# Shaping a minibinder against a bacterial dehydratase

Let's begin with a histidine. It sits in a loop of our target, a putative bacterial pterin-4-alpha-carbinolamine dehydratase, between a helix and the exposed edge of a strand. Our 65-residue minibinder approaches it with both a helix and a strand of its own. Every structure and outcome I describe is computed from modelled interfaces, and none is measured.

Here is the target: MAGLNNEKCEACRRDSPHVTDEEVTQLQPEIPDWELTHENGIPKLDRVFKFKDFQQALDFTSELGALAEDQGHHPRLITEWGRVQVTWWTHKIRNLHRNDFVMAAKSDQEFLNLGDNDRD

And here is the starting binder: MKKIKLYLEEEFEDGDEEGYILAEIDLENNTLIIENHDAPPELRKEFYKLMKEAIKLMKEYAKEQ

Predicted complex (target, then binder):
Amino acid sequence: MAGLNNEKCEACRRDSPHVTDEEVTQLQPEIPDWELTHENGIPKLDRVFKFKDFQQALDFTSELGALAEDQGHHPRLITEWGRVQVTWWTHKIRNLHRNDFVMAAKSDQEFLNLGDNDRD
Amino acid sequence: MKKIKLYLEEEFEDGDEEGYILAEIDLENNTLIIENHDAPPELRKEFYKLMKEAIKLMKEYAKEQ
């Protein structure tokens, strides 16, 4: 099975279709640690990543910032001691797009790339 | 509730102002919040560069302790 983390984000326009319920059912198992939430009626993908201190949380925040710039798609990042909450959704459509699932998968890979001692 | 906001404010010839939030620090909860989708792309890119450099300097300082 090809991983979402290897896929590139596509250009998204205001009239791009949001993911269907069927697509969510197919995509969510590839990012099982992410929760589908709703904020003010907008569906979002949310995950909290845990670290041993503030420095490691900041390092992860920086890596996700670089990823977001590289792919042209940006999350909400909330960083505190030992914790980064990452939220993906597509602002232009006020909904979820396939890109959000792609970025969630890439976020998971960035977490793994930081190494085991940063997560202990 | 106290917050520190990093933002760009533009003032136009007609006196109107536009503002873009790049990041904020919630002092009550000691959190850094980054949600800057409305910021001009080149300013957002420079913000992430600055953030990365600041983190690098903090690491170098900590090693000298």

That histidine is target His74, and binder His37, Arg44 and Tyr48 gather around it. The binder's third strand pairs with the target's strand through backbone hydrogen bonds. Its helix lies along the target's helix, with binder Ile55 and Met58 against target Leu58.

## 1. R44Q/M58L

We start in the binder's helix, where Arg44 rests on target His74 and Met58 on target Leu58. With R44Q/M58L, the binder is predicted to grip the target better, and this becomes the best design so far.

The pose shifts. Gln44 only grazes target Glu69 and His74, while binder Leu58 meets target Phe54 as well as Leu58. Binder Asn36 takes over from His37 in hydrogen bonding to the His74 backbone. Broader hydrophobic packing may help, but this pair alone cannot assign the credit.

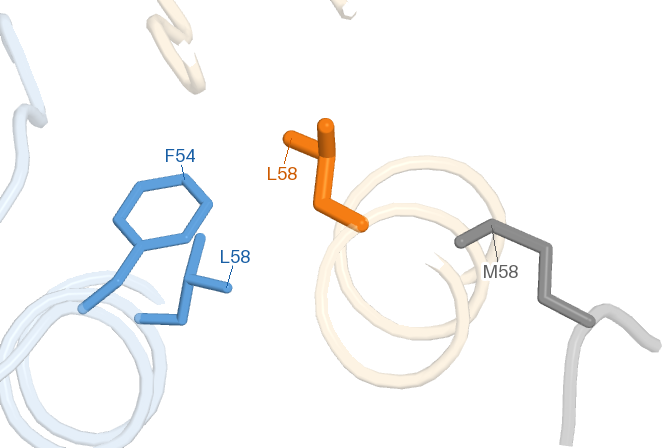
M58L beside target Phe54 and Leu58, with the old binder laid onto the new pose, the old side chain gray, the new one orange and target residues blue. These views use one predicted model apiece and draw its polar contacts as dashes; only those that persist from model to model count as bonds in the text.

## 2. I34N/E35P/D38M

On the binder's third strand, Ile34 pairs with and leans against target Leu77, and Glu35 touches target Arg76. In the following loop, Asp38 meets target His91. The I34N/E35P/D38M change hurts predicted binding badly.

No reliable pose emerges. Proline lacks a backbone NH and suits strands poorly, and asparagine gives up a hydrophobic contact, so I suspect disrupted strand pairing.

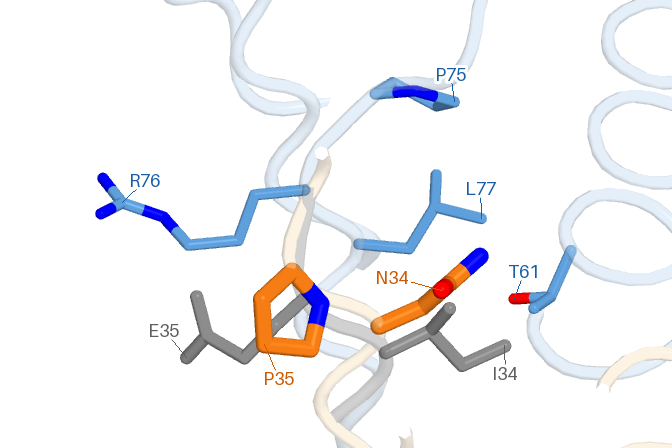
I34N/E35P with target Thr61, Pro75, Arg76 and Leu77.

## 3. E35A/D38L

Here the binder's acids against target Arg76 and His91 become nonpolar. In the prediction, E35A/D38L underperforms the best design so far.

Ala35 only brushes target Pro75, Leu38 hardly reaches His91, and binder Asn36 loses its bond to the His74 backbone. Acids may simply be better neighbors for this basic patch.

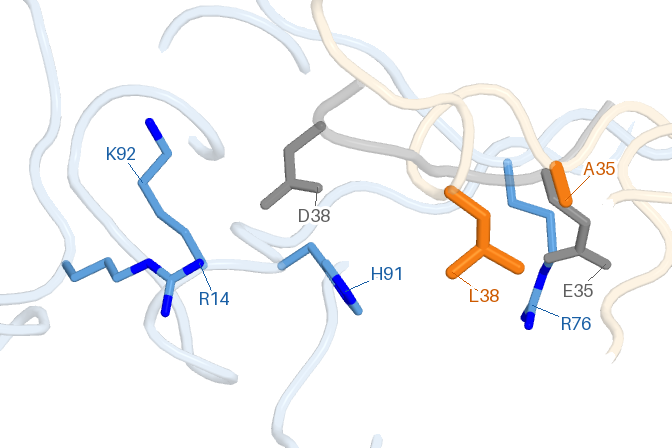
E35A/D38L with target Arg14, Arg76, His91 and Lys92.

## 4. E18Y/E35R

Binder Glu18 sits in a loop with no steady partner, while Glu35 lies against target Arg76. For E18Y/E35R, the model expects binding to fall.

The pose is too uncertain to read contacts from. Repulsion between the new arginine and Arg76 is plausible, though the tyrosine comes with it.

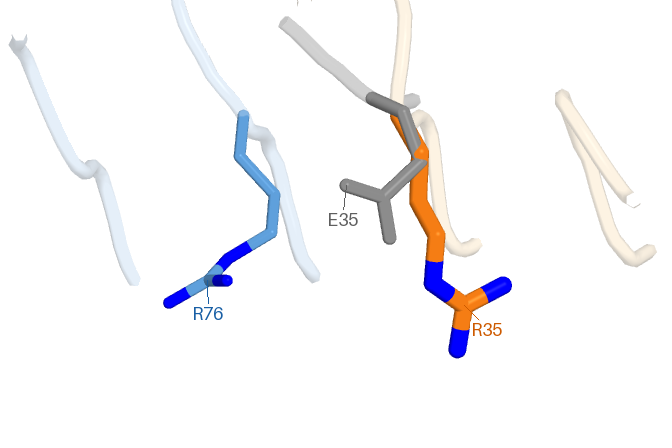
E35R beside target Arg76.

## 5. Q44R

Binder Gln44, lightly touching target Glu69 and His74, returns to arginine. Introducing Q44R lowers the binder's predicted affinity.

Arg44 settles on His74, and binder Glu35 gains a salt bridge to target Arg76. But contacts gained in the first variant disappear, including binder Asn30 on target Phe54. This single substitution shows that glutamine is preferred here, perhaps because the longer arginine changes how the binder sits.

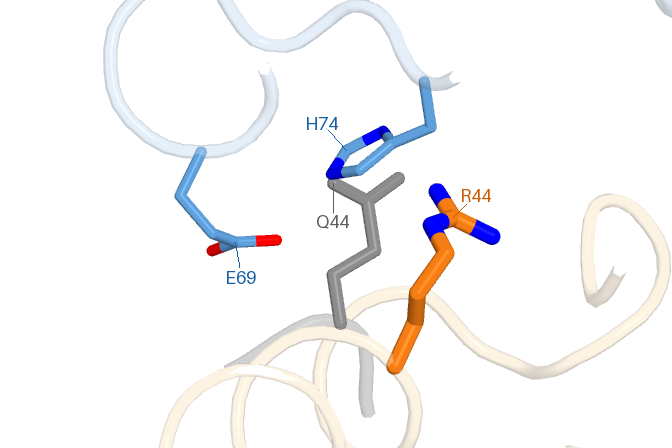
Q44R with target Glu69 and His74.

## 6. L32K

Binder Leu32, in the third strand, hydrogen bonds backbone to backbone with target Thr79. If I had to sum up the prediction for L32K, it'd be much worse.

The model finds no convincing placement. Lysine could make the same backbone bond, so the likely trouble is its side chain, which brings a charge near target Leu58 and Leu77.

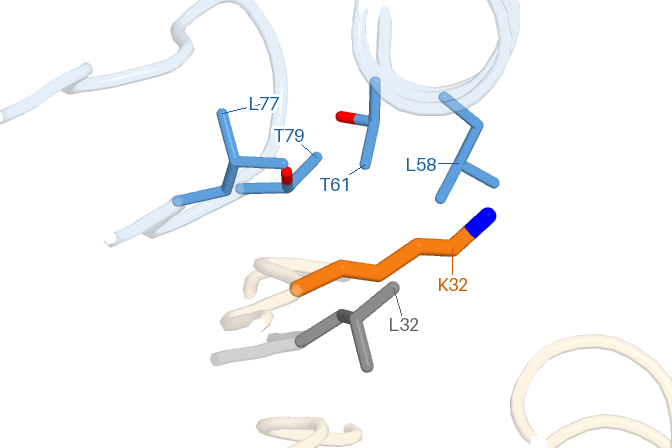
L32K laid onto the earlier design's pose, with target Leu58, Thr61, Leu77 and Thr79.

## 7. N30K/K52L

On the binder's strand, Asn30 touches target Phe54; on its helix, Lys52 has no lasting contact. With N30K/K52L, the binder is expected to grip the target worse.

Lys30 still meets Phe54, Leu52 skims target Ser62, and binder Lys59 loses a backbone hydrogen bond with target Gln55. These small changes don't clearly explain the loss.

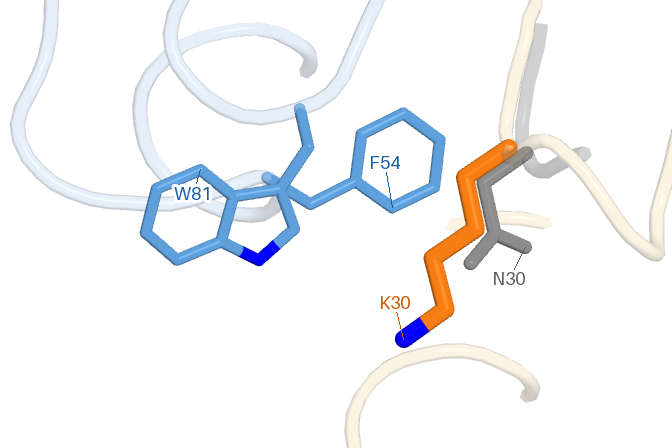
N30K with target Phe54 and Trp81.

## 8. N30Q/K59L/K63P

Binder Asn30, against target Phe54, now changes along with two helix residues. Lys59 forms a salt bridge with target Asp59 and contacts Gln55 and Leu58 nearby, while Lys63 just reaches Gln55. The N30Q/K59L/K63P change hurts computed binding.

There is no dependable pose. Leucine cannot keep the salt bridge, and proline may fray the helix end; either could contribute.

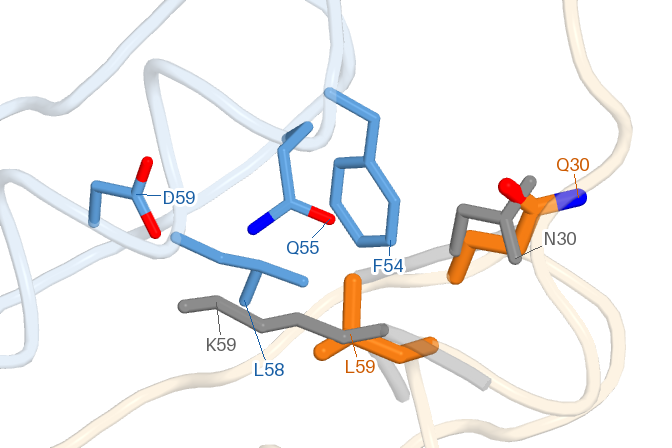
N30Q/K59L with target Phe54, Gln55, Leu58 and Asp59.

## 9. Y20T

Tyr20, on the binder's second strand, makes glancing contact with target His91. In predicted binding, Y20T roughly matches the best design so far.

Thr20 has no steady contact, so the ring apparently adds little in this pose. Tyrosine stays.

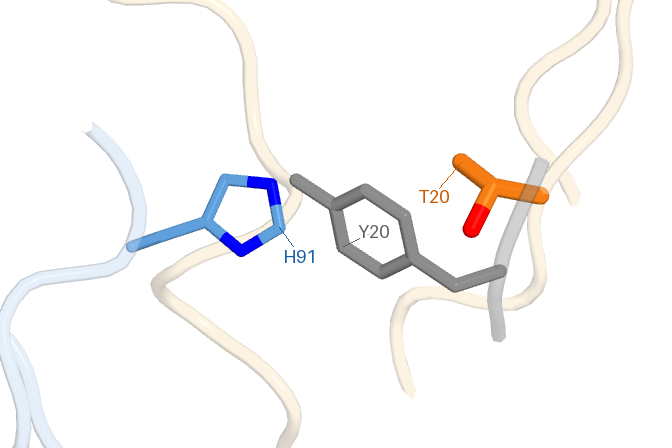
Y20T beside target His91.

## 10. E18Y

Now binder Glu18, the loop residue without a regular partner, changes alone. For E18Y, the model expects binding to hold.

Tyr18 finds no partner either, although some contacts rearrange around binder His37, and it is not carried forward. Think back to variant 4: E35R now looks the likelier cause of that loss.

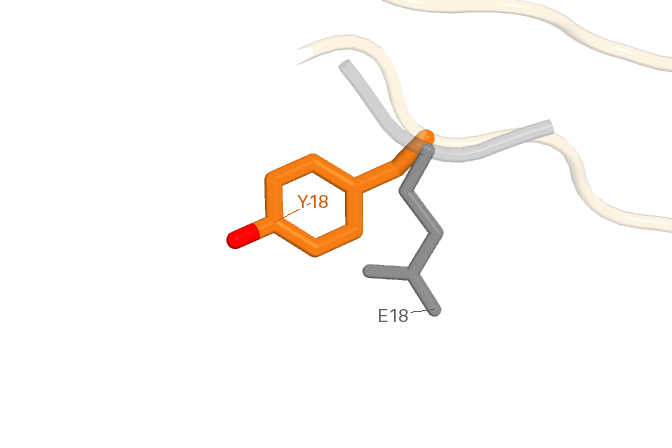
E18Y with the old binder laid onto the new pose and no target residue close enough to draw.

## 11. D38W/I55L

Binder Asp38 sits against target His91, and Ile55, in the helix, nestles among target Leu58, Thr61 and Ser62. Introducing D38W/I55L sharply lowers predicted affinity.

We get no trustworthy pose. Tryptophan may crowd the loop, or leucine's different branching may fit the target's helix poorly. I can't separate the two.

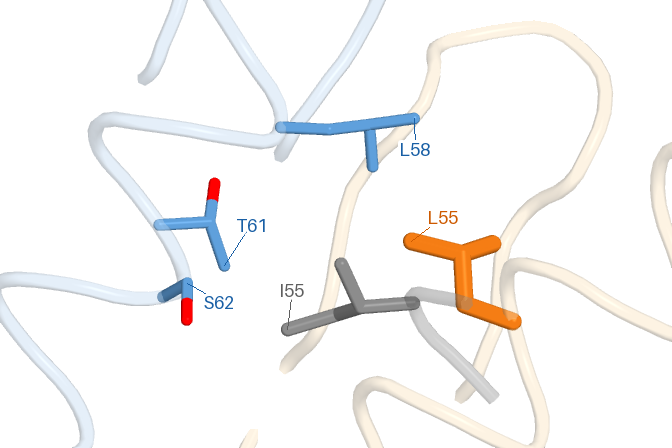
I55L laid onto the earlier design's pose, with target Leu58, Thr61 and Ser62.

## 12. Y20M/Q44K/L58M

Binder Tyr20 grazes target His91, Gln44 grazes target Glu69 and His74, and Leu58 rests on target Phe54 and Leu58. My one word for the Y20M/Q44K/L58M prediction would be worse.

Met20 loses touch, Met58 keeps both hydrophobic partners, and Lys44 lies against His74. Binder Asn36 loses its bond to the His74 backbone, as with Q44R. That echo suggests a long, positive side chain at 44 is unwelcome, without proving it.

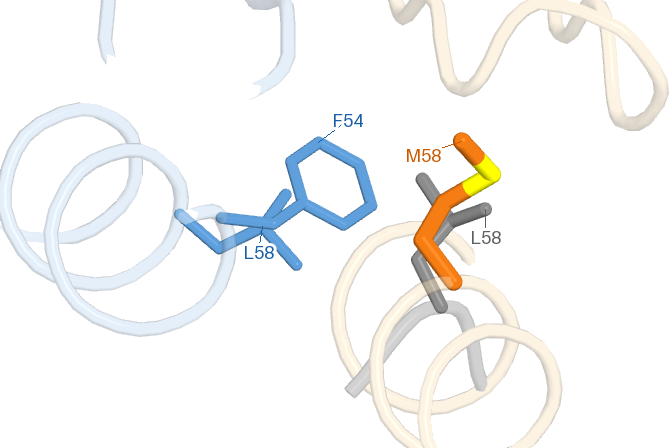
L58M with target Phe54 and Leu58.

## 13. K59M

Binder Lys59 lies along target Gln55 and Leu58 and pairs its charge with Asp59. With K59M, the modelled binder grips the target worse.

Its placement becomes uncertain. Methionine offers a similarly long, flexible chain without the charge, which points toward the salt bridge as the missing piece.

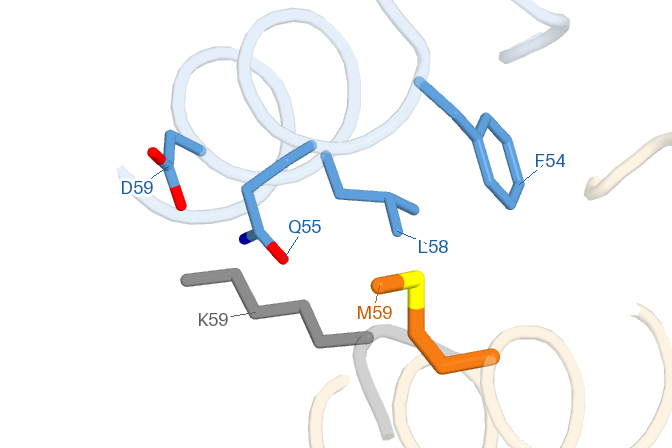
K59M with target Phe54, Gln55, Leu58 and Asp59.

## 14. K59N

The same lysine, partner of target Asp59, now becomes a small polar residue. The K59N change greatly hurts predicted binding.

Again no pose is secure. Asparagine lacks both the charge and the reach, so it probably sacrifices packing as well as the salt bridge.

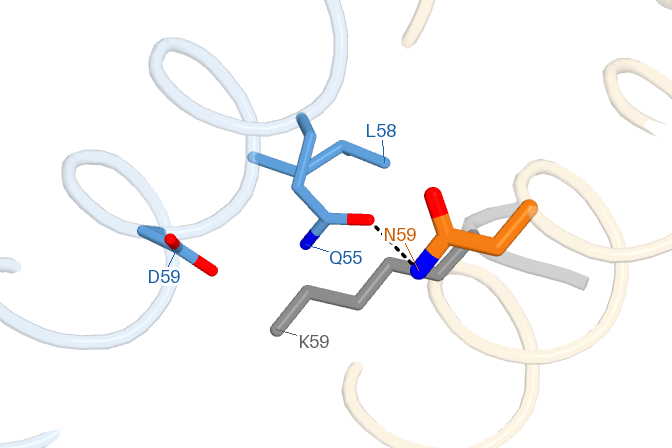
K59N with target Gln55, Leu58 and Asp59.

## 15. N36S

Asn36, on the binder's third strand, hydrogen bonds with target His74 and Trp89 and lies against Pro75, Arg76 and Trp89. In the prediction, N36S far outperforms the best design so far and takes its place.

Ser36 merely brushes His74. But its neighbor His37 now settles against target Trp89 and His91, and binder Lys45 gains a backbone hydrogen bond with target Glu69. My inference is that the smaller side chain lets its surroundings fit better. Notice that a well-connected residue can still be worth replacing.

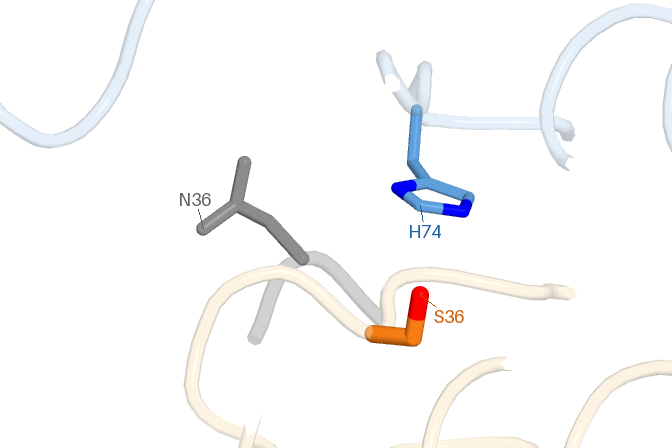
N36S beside target His74, with the old binder laid onto the new pose.

## 16. D38Q/Q44R/K52R

With Ser36 carried forward, binder Gln44 rests on target His74, while Asp38 and Lys52 lightly touch target His91 and Ser62, respectively. For D38Q/Q44R/K52R, the model expects binding to fall steeply.

Gln38 has no steady partner, yet Arg44 hydrogen bonds to His74 and Arg52 forms a salt bridge with target Glu69, whose bond to binder Lys45 disappears. The contacts don't explain so large a drop, though arginine at 44 also fares poorly in variant 5.

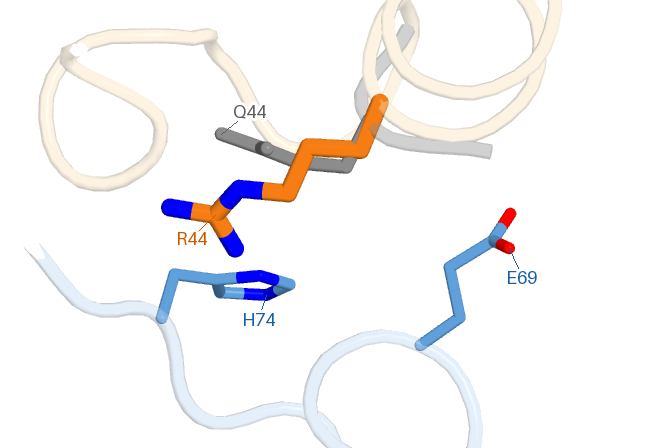
Q44R with target Glu69 and His74.

## 17. K59Y

An aromatic ring replaces binder Lys59, which still contacts target Gln55, Leu58 and Asp59. Introducing K59Y lowers computed affinity by a wide margin.

The model cannot settle on a pose. Bulk and a hydroxyl seem to be poor replacements for a flexible, positive side chain facing an aspartate.

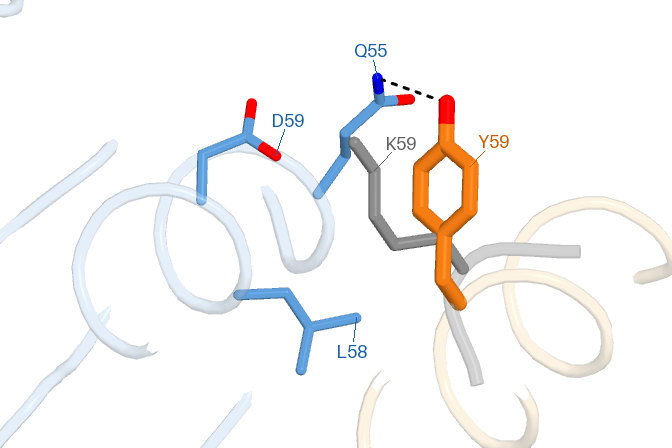
K59Y with target Gln55, Leu58 and Asp59.

## 18. K59N

Asparagine again replaces the lysine that pairs with target Asp59, this time in the binder carrying Ser36. Summed up briefly, the prediction for K59N is far worse.

No reliable pose appears. The improvement elsewhere apparently does not free the binder from its need for this lysine.

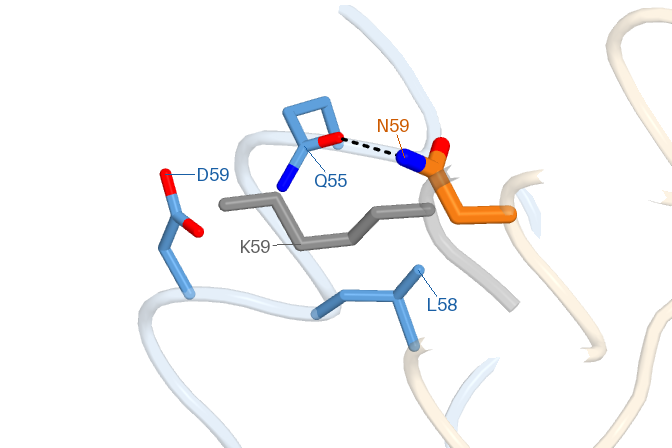
K59N beside target Gln55, Leu58 and Asp59.

## 19. G15V/E18D/L58M

Binder loop residues Gly15 and Glu18 have no steady contacts, and binder Leu58 rests on target Leu58. With G15V/E18D/L58M, the binder is predicted to grip the target better, and all three are kept.

Val15 grazes target Arg14. Asp18 makes a salt bridge with target Arg94 and a backbone hydrogen bond with His91, while Met58 lies on target Phe54. Binder Tyr20 and Asp38 also engage target His91 and Lys92, respectively. The newly anchored loop is an appealing explanation, but no variant isolates any of these substitutions.

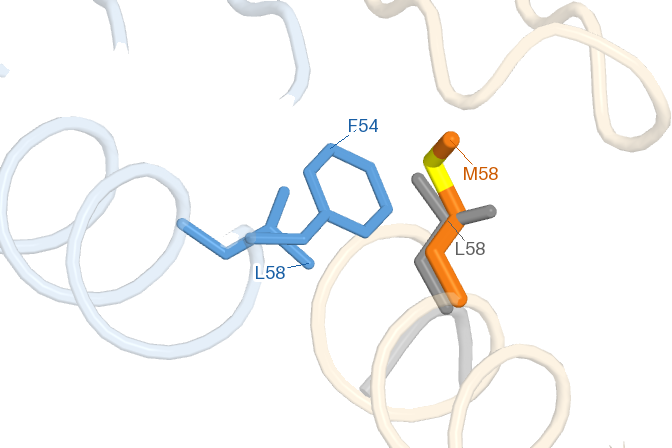
L58M beside target Phe54 and Leu58.

## What this target wants

The best design overall is variant 19, predicted to bind far better than the start. It carries G15V/E18D/N36S/R44Q, with position 58 back at its original methionine.

Here is its sequence: MKKIKLYLEEEFEDVDEDGYILAEIDLENNTLIIESHDAPPELQKEFYKLMKEAIKLMKEYAKEQ

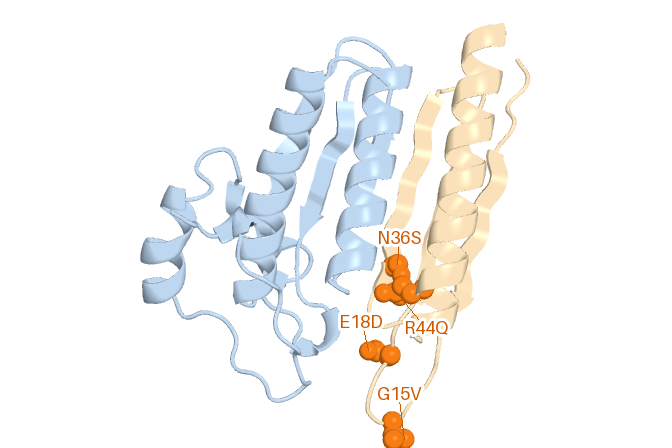
The whole final complex, with the target pale blue, the binder pale orange and side chains that differ from the start as orange spheres.

The predictions favor an intact binder strand, with hydrophobic Leu32 and Ile34 pairing with target Thr79 and Leu77, and acidic Glu35 beside target Arg76. Along the binder's helix, they favor neutral Gln44 at target His74 and long, positive Lys59 opposite target Asp59. Binder Tyr48, never varied, joins Ile55 and a leucine or methionine at 58 in covering the target's helix.

Near the target's loops, they favor a small serine at binder position 36, with His37 against target Trp89 and His91. More tentatively, they favor aspartates at binder positions 18 and 38, facing target Arg94 and Lys92.

They argue against lysine at 32, arginine at 44 and loss of the charge at 59. From combined substitutions, they also caution against proline or arginine at 35 and bulky hydrophobic residues at 38.